Our starting design is an antibody Fv, modelled with its heavy-chain CDR-H3 and light-chain CDR-L1 and CDR-L2 lying against strands, loops and a little helix on a Zn-ribbon motif protein. Every structure and binding effect we discuss is computed, and none is measured.

Here is the target: MAKPRKKLPSRTVDVNCAACRTALYKYKKGGKGSLVKCFVERISQDYTHTPCTCPGCGQVFARETMIRGTPAYKIIGGKVQVK

And here is the starting design: VH: QVQLVQSGAEVKKPGASVKVSCKAFGYTFTNHKIHWVRQAPGQGLEWVGWINPGSGVTNYAQKFQGRVTMTRDTSISTAYMELSRLRSDDTAVYYCARSIARTRGLDIWGQGTMVTVSS VL: DIQMTQSPSSVSASVGDRVTIACRASESISFYLNWYQQRPGKAPQLLIYAMYLLQSGVPSRFSGSGSGTDFTLTINSLQPEDFATYYCQQTQSSPYTFGGGTKLEIK

Folding the sequences together gives this model.
Amino acid sequence: MAKPRKKLPSRTVDVNCAACRTALYKYKKGGKGSLVKCFVERISQDYTHTPCTCPGCGQVFARETMIRGTPAYKIIGGKVQVK
Amino acid sequence: QVQLVQSGAEVKKPGASVKVSCKAFGYTFTNHKIHWVRQAPGQGLEWVGWINPGSGVTNYAQKFQGRVTMTRDTSISTAYMELSRLRSDDTAVYYCARSIARTRGLDIWGQGTMVTVSS
Amino acid sequence: DIQMTQSPSSVSASVGDRVTIACRASESISFYLNWYQQRPGKAPQLLIYAMYLLQSGVPSRFSGSGSGTDFTLTINSLQPEDFATYYCQQTQSSPYTFGGGTKLEIK
């Protein structure tokens, strides 16, 4: 029997501040749509100093949340650029 | 595989300085912060600070501001912590540890470097 | 600075027991809470990050829970290798302070 997929996504994207282009995360993204949330366990590199805050310009780009009991950052629309 | 290897034990007199090294293996050194944490004999863990090896940016606990300097040499994948004006209560094991993200904790630790400060 | 208070400072337990270790932050730290295990003479090892999440390779008998300022590490069915000292750490704001530790000893 085929087992359900349980491993982390293999595709890594760069998540940058939309205002100043400063790098925020490298993130393992599962879907092809816009980035609306970042699960903590899928962040492979974190360039921030203060939670949810761009280290280059100070723009708050996300909010802390729990999604189905899992820690995540909910992305504020228009504040990040995914490459 | 992924590993942090620290320099050997040091014995110093009060007033001296010590510089501990931490060499990274098995990952891209510049991608992840290196933290320094110390532990006095029989005591708990105390956070000293971090360095971003890519940018050279540092963040120190206020207690150590003015006495600690964290640096790195990216050509040899090595981080350094230098502590000056040593006193007997600086006697501790000094650890380096990697953080891949603020929320992911310190996932790889060096073996520790004993620094003994005695008159 | 955010103070992290661990309790108890030590606990004696037997193999097979359930043990809980508490950690309290002096102000809200959201989910920015890690747990470490330190065996005698060894460097600490990460057990749990982001309050709940098990680090790779950590046995499922370890679990974390909590809310904002009050956090718990639970070890179900204690094993001989679990006798160690346990530390919490907050990473909400610098300095990234540790709790004072909880020594788990064999009864």
């Amino acid at each position: 029997m085929a087992k359900p997929r349980k491993k982390l996504p293999s595709r890594t994207v760069d998540v940058n501040c939309a205002a100043c282009r400063t790098a925020l995360y490298k993130y393992k993204k599962g879907g092809k749509g816009s980035l609306v949330k970042c699960f903590v366990e899928r962040i492979s590199q974190d360039y921030t100093h203060t939670p949810c805050t761009c280290p280059g310009c100070g723009q708050v780009f996300a909010r802390e949340t729990m999604i189905r009991g899992t820690p995540a950052y909910k992305i504020i629309g228009g504040k990040v650029q995914v490459k | 595989q992924v590993q942090l290897v620290q320099s050997g034990a040091e014995v110093k007199k009060p007033g001296a300085s010590v510089k501990v090294s931490c060499k990274a293996f098995g990952y891209t050194f510049t991608n992840h912060k290196i933290h320094w944490v110390r532990q006095a004999p029989g005591q708990g863990l105390e956070w000293v600070g971090w360095i971003n090896p890519g940018s050279g940016v540092t963040n120190y606990a206020q207690k150590f501001q003015g006495r600690v300097t964290m640096t790195r040499d990216t050509s040899i994948s090595t981080a350094y912590m230098e502590l000056s004006r040593l006193r007997s209560d600086d006697t501790a094991v000094y650890y380096c540890a990697r953080s891949i993200a603020r929320t992911r904790g310190l996932d790889i630790w060096g073996q520790g470097t004993m620094v003994t400060v005695s008159s | 600075d955010i103070q992290m208070t661990q309790s108890p400072s030590s606990v004696s337990a037997s193999v097979g027991d359930r043990v809980t270790i508490a950690c309290r932050a002096s102000e809200s730290i959201s989910f920015y809470l890690n747990w470490y295990q330190q065996r005698p003479g060894k460097a600490p090892q990460l057990l749990i990050y982001a309050m709940y999440l098990l680090q790779s390779g950590v046995p499922s008998r370890f679990s974390g829970s909590g809310s904002g300022t009050d956090f718990t590490l639970t070890i179900n069915s204690l094993q001989p290798e679990d006798f160690a000292t346990y530390y919490c750490q907050q990473t909400q704001s610098s300095p990234y302070t540790f709790g004072g530790g909880t020594k788990l000893e064999i009864k």

Numbering is sequential along each chain. Light-chain Phe31, Tyr32, Ala50, Tyr52 and Leu53 cover the surface around target Glu64, Pro71 and Tyr73. Next door, heavy-chain residues 101 to 104 meet the target between Val40 and Pro51, with heavy-chain Arg104 hydrogen bonding to the backbone of target Glu41 and Ile43. Heavy-chain Asn31, Lys33 and Trp50 reach target Gln45, Thr48 and His49, respectively. Each round makes an edit to the best design so far, which we call the current lead.

Round one takes light-chain Phe31 to Tyr. This CDR-L1 ring rests against target Val40, Glu64, Pro71 and Tyr73. The variant is predicted to bind more weakly, and we keep phenylalanine. The new arrangement is too uncertain to read contacts from, but tyrosine adds only a hydroxyl, so perhaps this largely nonpolar patch has no room or partner for one.

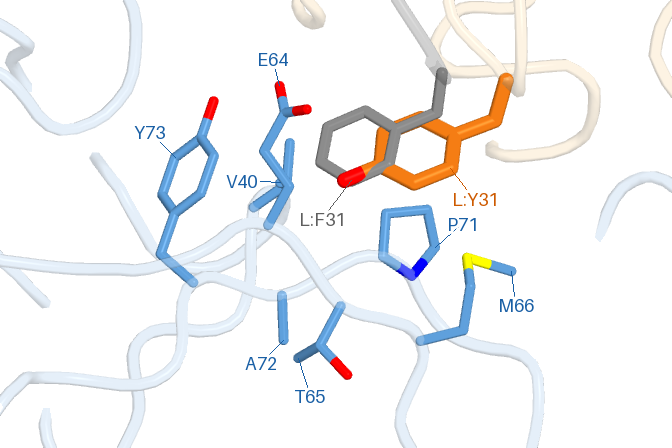
Light-chain Phe31 to Tyr, with the old side chain gray, the new one orange, and target residues including Val40, Pro71 and Tyr73 blue. Here and below, any dashes link polar atoms that lie close in one sampled model; the discussion ignores those that don't recur across predictions.

In round two we move along the loop, changing light-chain Tyr32 to Gln. The tyrosine lies against target Pro51, Glu64 and Tyr73, and hydrogen bonds to that glutamate and tyrosine. The modelled interface deteriorates, so the edit is dropped. We get no reliable placement for glutamine. It can form hydrogen bonds, but presumably cannot replace a rigid ring that both packs and holds a polar group in position.

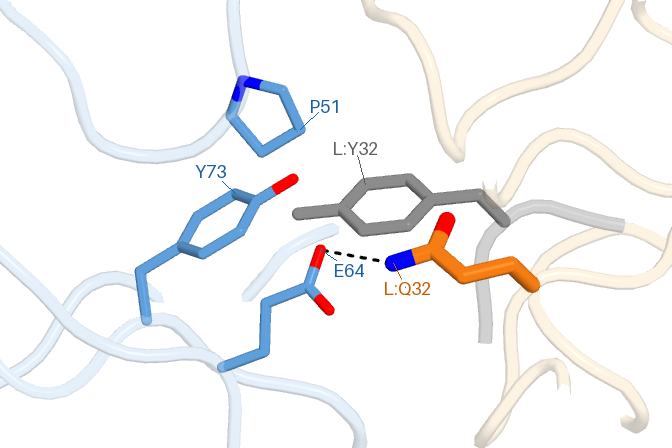
Light-chain Tyr32 to Gln, beside target Pro51, Glu64 and Tyr73.

Round three is light-chain Phe31 to Arg, again replacing the ring that touches target Val40, Glu64, Pro71 and Tyr73. This design is expected to be a much weaker binder, and the current lead stands. You might imagine a salt bridge to target Glu64, but there is no dependable structure to support one. A plausible cost is burying a flexible, charged side chain against mostly nonpolar neighbours.

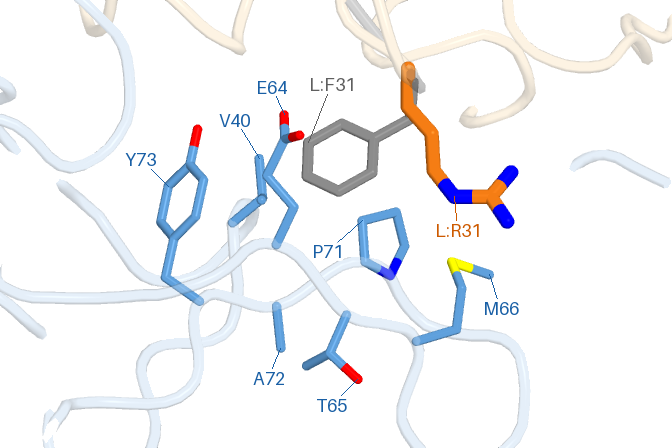
Light-chain Phe31 to Arg, among target residues including Val40, Glu64 and Pro71.

For round four, the edit is light-chain Phe31 to Ile, which offers a branched hydrocarbon to the same patch around target Pro71 and Tyr73. It is predicted to destabilize the complex, and we leave it behind. Where isoleucine would sit is unclear. The result suggests that being hydrophobic is not enough here, and that the broad, flat shape of the ring matters too.

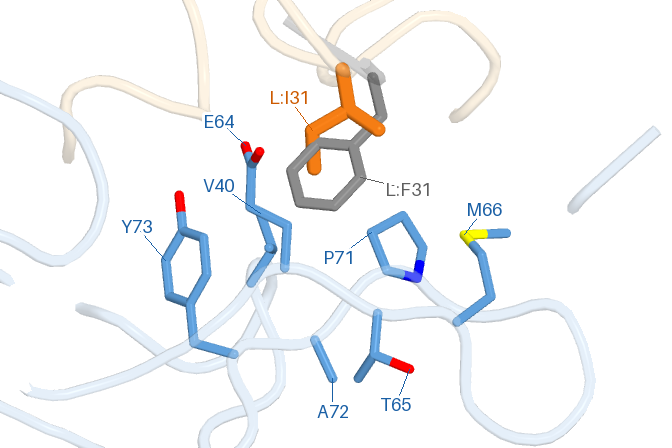
Light-chain Phe31 to Ile, with the target patch around Val40, Pro71 and Tyr73.

Round five takes us into CDR-H3, with heavy-chain Ala101 to Gly. The alanine leans on target Asp46. Predicted binding is about the same, so alanine stays. Glycine only grazes the aspartate, and heavy-chain Lys33 loses its hydrogen bond to the backbone of target Thr48. Apparently neither that bond nor the alanine methyl contributes much.

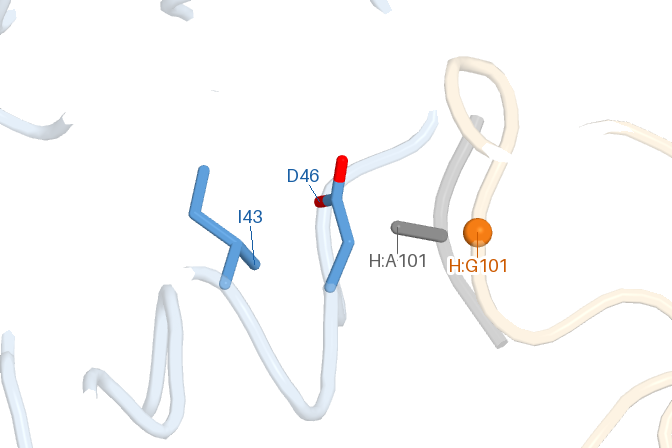
Heavy-chain Ala101 to Gly, near target Ile43 and Asp46.

Round six changes light-chain Phe31 to Val, at the contact with target Val40, Glu64, Pro71 and Tyr73. By the model, this variant is far less likely to bind, and it is set aside. Its contacts cannot be assigned with confidence. Valine is smaller than isoleucine and fares worse, which fits the idea that this patch needs to be well covered.

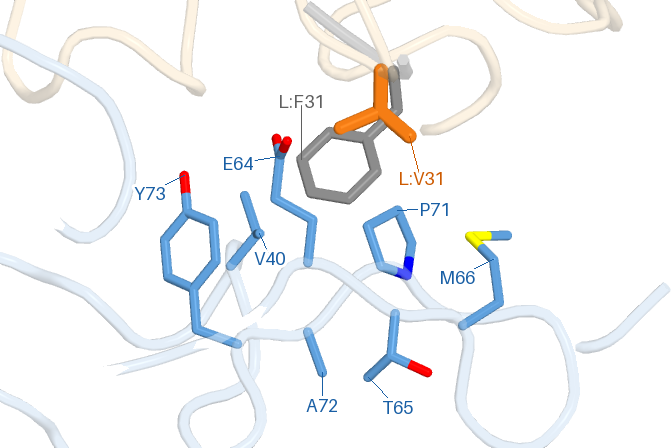
Light-chain Phe31 to Val, facing target residues including Val40, Pro71 and Tyr73.

In round seven we have light-chain Tyr32 to Trp. Recall that the tyrosine touches target Pro51 and both packs and hydrogen bonds with target Glu64 and Tyr73. The result is expected to be a weaker binder, so tyrosine remains. The model does not settle on a geometry, but tryptophan is bulkier and carries its hydrogen bond donor elsewhere, and either difference could spoil the fit.

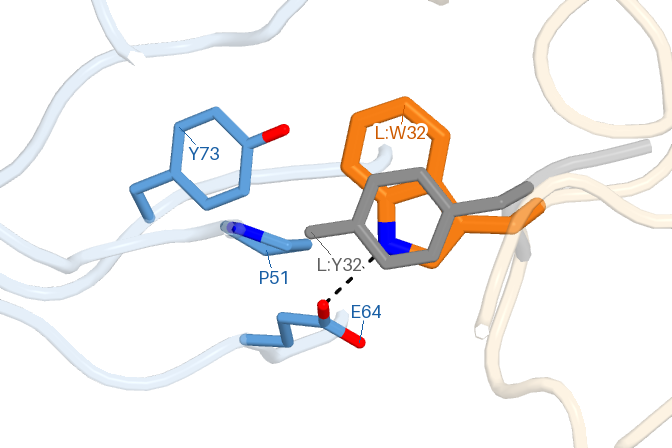
Light-chain Tyr32 to Trp, shown with target Pro51, Glu64 and Tyr73.

Round eight visits CDR-L3, taking light-chain Tyr96 to Ser. This tyrosine only brushes target His49. The modelled interface is about as good as before, and the current lead is unchanged. Serine makes no lasting contact with the target, and the backbone of heavy-chain Asn31 loses its hydrogen bond to target Gln45. A ring so loosely engaged probably has little to give up.

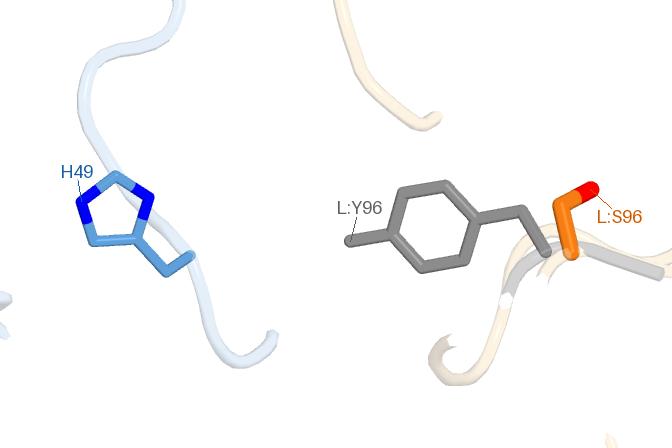
Light-chain Tyr96 to Ser, with target His49.

Round nine is light-chain Tyr32 to Arg, replacing the ring and hydroxyl that engage target Pro51, Glu64 and Tyr73. The variant is predicted to bind more weakly and is not carried forward. There is no trustworthy picture of the arginine. Any attraction to target Glu64 seems insufficient to make up for the tyrosine's packing and hydrogen bonds.

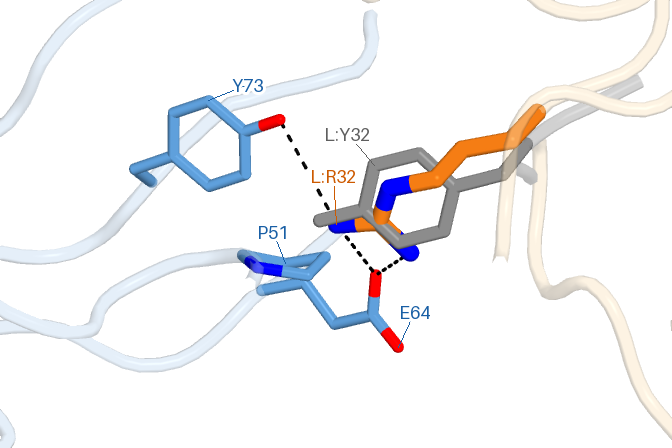
Light-chain Tyr32 to Arg, alongside target Pro51, Glu64 and Tyr73.

Round ten takes light-chain Tyr32 to Leu, at that same meeting with target Pro51, Glu64 and Tyr73. This edit is predicted to destabilize the complex, so we retain tyrosine. The new contacts are uncertain, though a leucine side chain cannot hydrogen bond at all. Taken with glutamine, tryptophan and arginine, it suggests that the site prefers tyrosine's particular combination of shape and polarity.

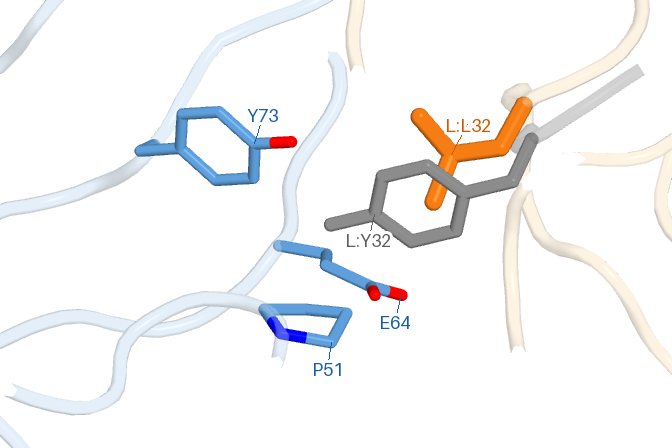
Light-chain Tyr32 to Leu, next to target Pro51, Glu64 and Tyr73.

Round eleven moves to CDR-L2, with light-chain Tyr52 to Val. The tyrosine spreads across target Met66, Gly69 and Pro71. The variant is predicted to bind much more tightly, and it becomes the current lead. Valine touches only target Pro71. Elsewhere, heavy-chain Asn31 stops packing against target Gln45, and heavy-chain Lys33 loses its bond to the target Thr48 backbone. These losses do not explain the gain. One possibility is that a compact side chain lets the light-chain loops sit more comfortably than the large ring allows.

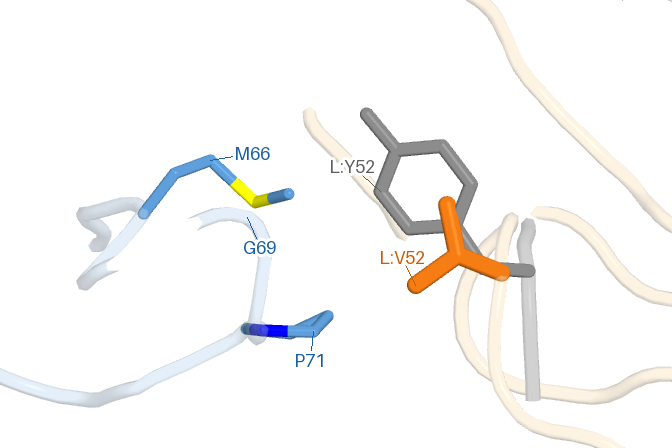
Light-chain Tyr52 to Val, with target Met66, Gly69 and Pro71.

With that valine in place, round twelve changes heavy-chain Asn52 to Asp in CDR-H2. The asparagine has no consistent contact with the target. Predicted binding hardly moves, and we keep asparagine. Aspartate does rest against target His49, while heavy-chain Asn31 gains packing and a hydrogen bond with target Gln45, and heavy-chain Lys33 regains its bond to target Thr48. These contacts may be worth little, or the cost of taking water away from a charge may offset them.

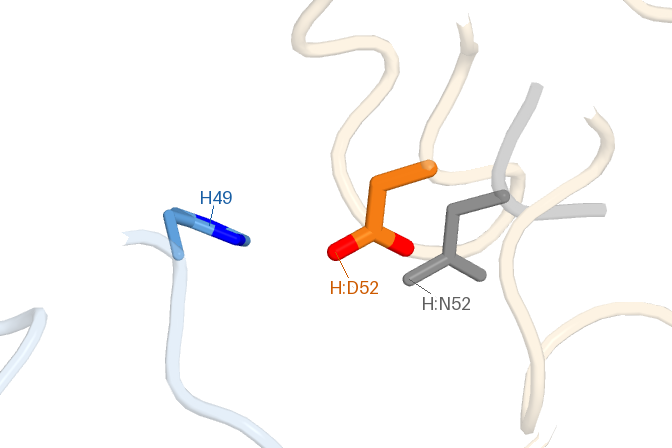
Heavy-chain Asn52 to Asp, beside target His49.

Round thirteen is heavy-chain Thr103 to Ala in CDR-H3, where the threonine sits against target Val40. The modelled interface improves greatly, and this design, which also carries light-chain Val52, is now the current lead. Alanine still touches target Val40, and its neighbours do more. The backbone of heavy-chain Arg102 gains a hydrogen bond to target Asp46, heavy-chain Arg104 now packs against target Val40, and heavy-chain Asn31 again rests on target Gln45. A reasonable inference is that removing threonine's branch and hydroxyl lets the loop settle closer to the target.

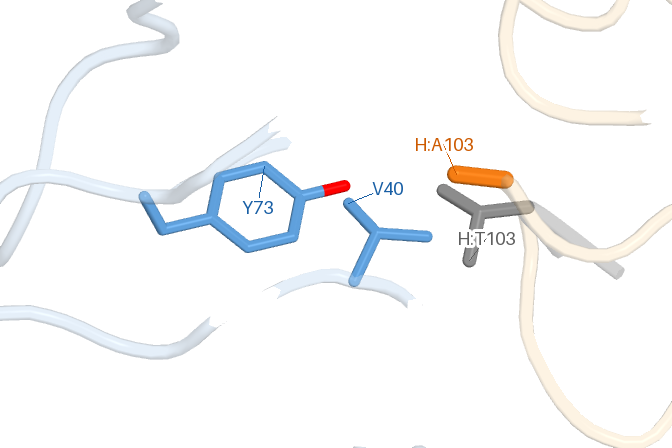
Heavy-chain Thr103 to Ala, near target Val40 and Tyr73.

In round fourteen we take heavy-chain Asn31 to Tyr in CDR-H1. The asparagine lies against target Gln45 and hydrogen bonds to it through its own backbone. The variant is expected to bind about equally well, so the current lead holds. Tyrosine keeps the packing without the hydrogen bond. Its larger surface may compensate, or that bond may simply matter little.

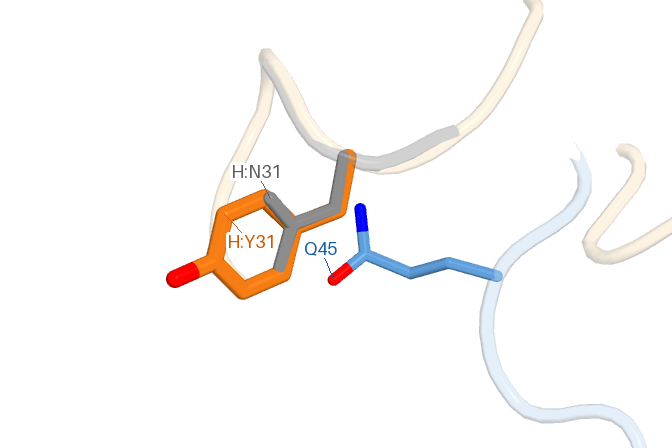
Heavy-chain Asn31 to Tyr, with target Gln45.

Round fifteen changes heavy-chain Arg102 to Ala. This CDR-H3 arginine touches target Pro51 and hydrogen bonds to the backbone of target His49, while its own backbone bonds to target Asp46. The predicted stability of the complex is essentially unchanged, and arginine stays. Alanine keeps only the bond to target Asp46. Heavy-chain Trp50 picks up target His49, light-chain Ser30 picks up target Glu64, and heavy-chain Arg104 shifts its packing from target Val40 to Glu41. The long side chain looks dispensable, perhaps because the backbone bond survives and other residues adjust.

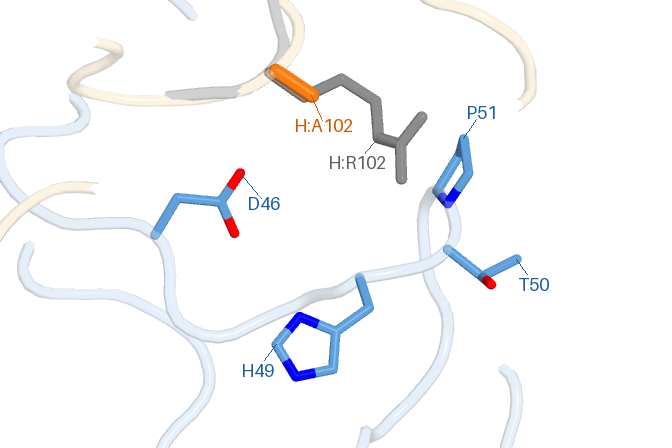
Heavy-chain Arg102 to Ala, among target Asp46, His49, Thr50 and Pro51.

Round sixteen is light-chain Leu54 to Val, at a CDR-L2 position with no persistent target contact. By the model, binding is about as likely as before, and the edit is not kept. Valine makes just a glancing contact with target Arg5, so this position probably lies too far toward the edge for a modest change to count.

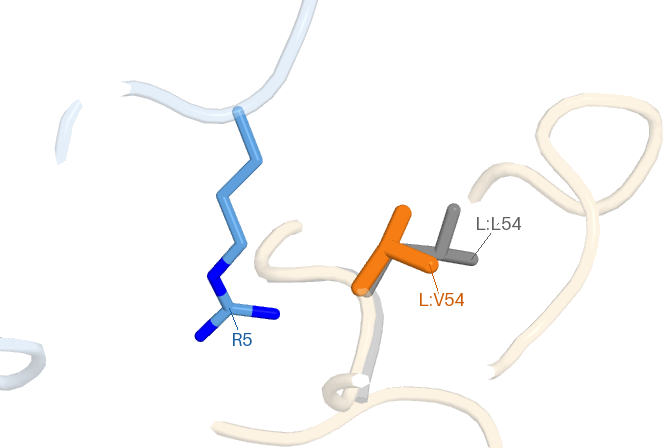
Light-chain Leu54 to Val, with target Arg5.

Round seventeen takes heavy-chain Asn31 to Phe, replacing the residue that packs against target Gln45 and bonds to it through the backbone. Predicted binding stays level, and we keep asparagine. Like tyrosine, phenylalanine rests on the glutamine and loses the hydrogen bond. A ring here seems to offer no net advantage, with or without a hydroxyl.

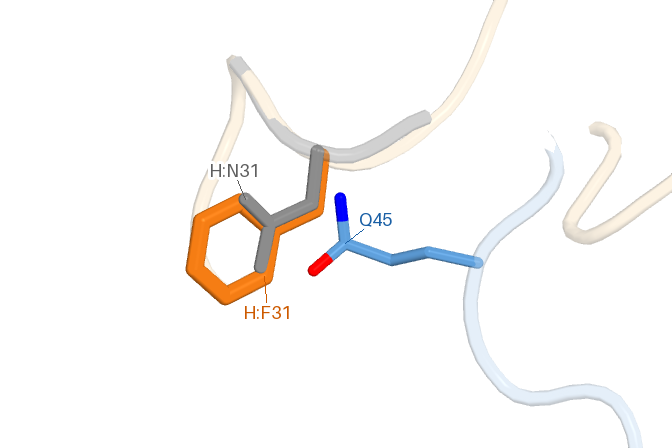
Heavy-chain Asn31 to Phe, beside target Gln45.

The best design overall, then, comes from round thirteen and carries light-chain Tyr52 to Val and heavy-chain Thr103 to Ala. It is expected to be a much stronger binder than the start, and its interface is modelled with confidence.

Here is its sequence: VH: QVQLVQSGAEVKKPGASVKVSCKAFGYTFTNHKIHWVRQAPGQGLEWVGWINPGSGVTNYAQKFQGRVTMTRDTSISTAYMELSRLRSDDTAVYYCARSIARARGLDIWGQGTMVTVSS VL: DIQMTQSPSSVSASVGDRVTIACRASESISFYLNWYQQRPGKAPQLLIYAMVLLQSGVPSRFSGSGSGTDFTLTINSLQPEDFATYYCQQTQSSPYTFGGGTKLEIK

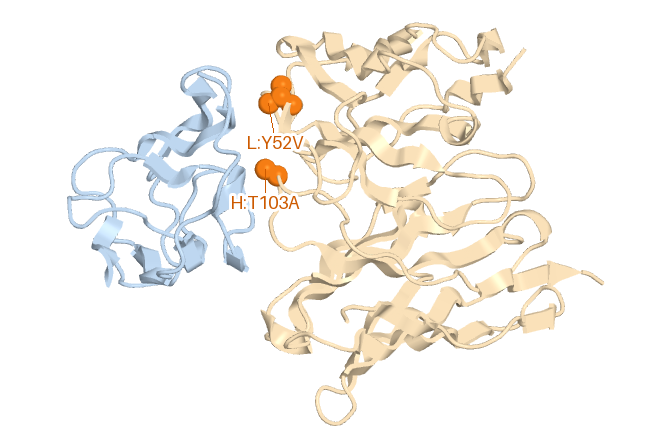
The whole final complex, with the target pale blue, the binder pale orange, and the edited side chains, light-chain Val52 and heavy-chain Ala103, as orange spheres.

So what does this target want from a binder? The predictions favor phenylalanine at light-chain 31, covering the patch around target Val40, Pro71 and Tyr73, and tyrosine at light-chain 32, touching target Pro51 and hydrogen bonding to target Glu64 and Tyr73. Around those rings they favor compact nonpolar side chains: valine at light-chain 52 against target Pro71, and alanine at heavy-chain 103 against target Val40. Heavy-chain Arg104 keeps its bonds to the backbone of target Glu41 and Ile43, although no edit tests their worth.

The predictions are largely indifferent to the edits tried at heavy-chain 31, 52, 101 and 102 and light-chain 54 and 96, even when contacts come and go. What they advise against is returning to the bulkier residues at light-chain 52 and heavy-chain 103, or exchanging the rings at light-chain 31 and 32, where every alternative tried, even another aromatic, is predicted to weaken binding.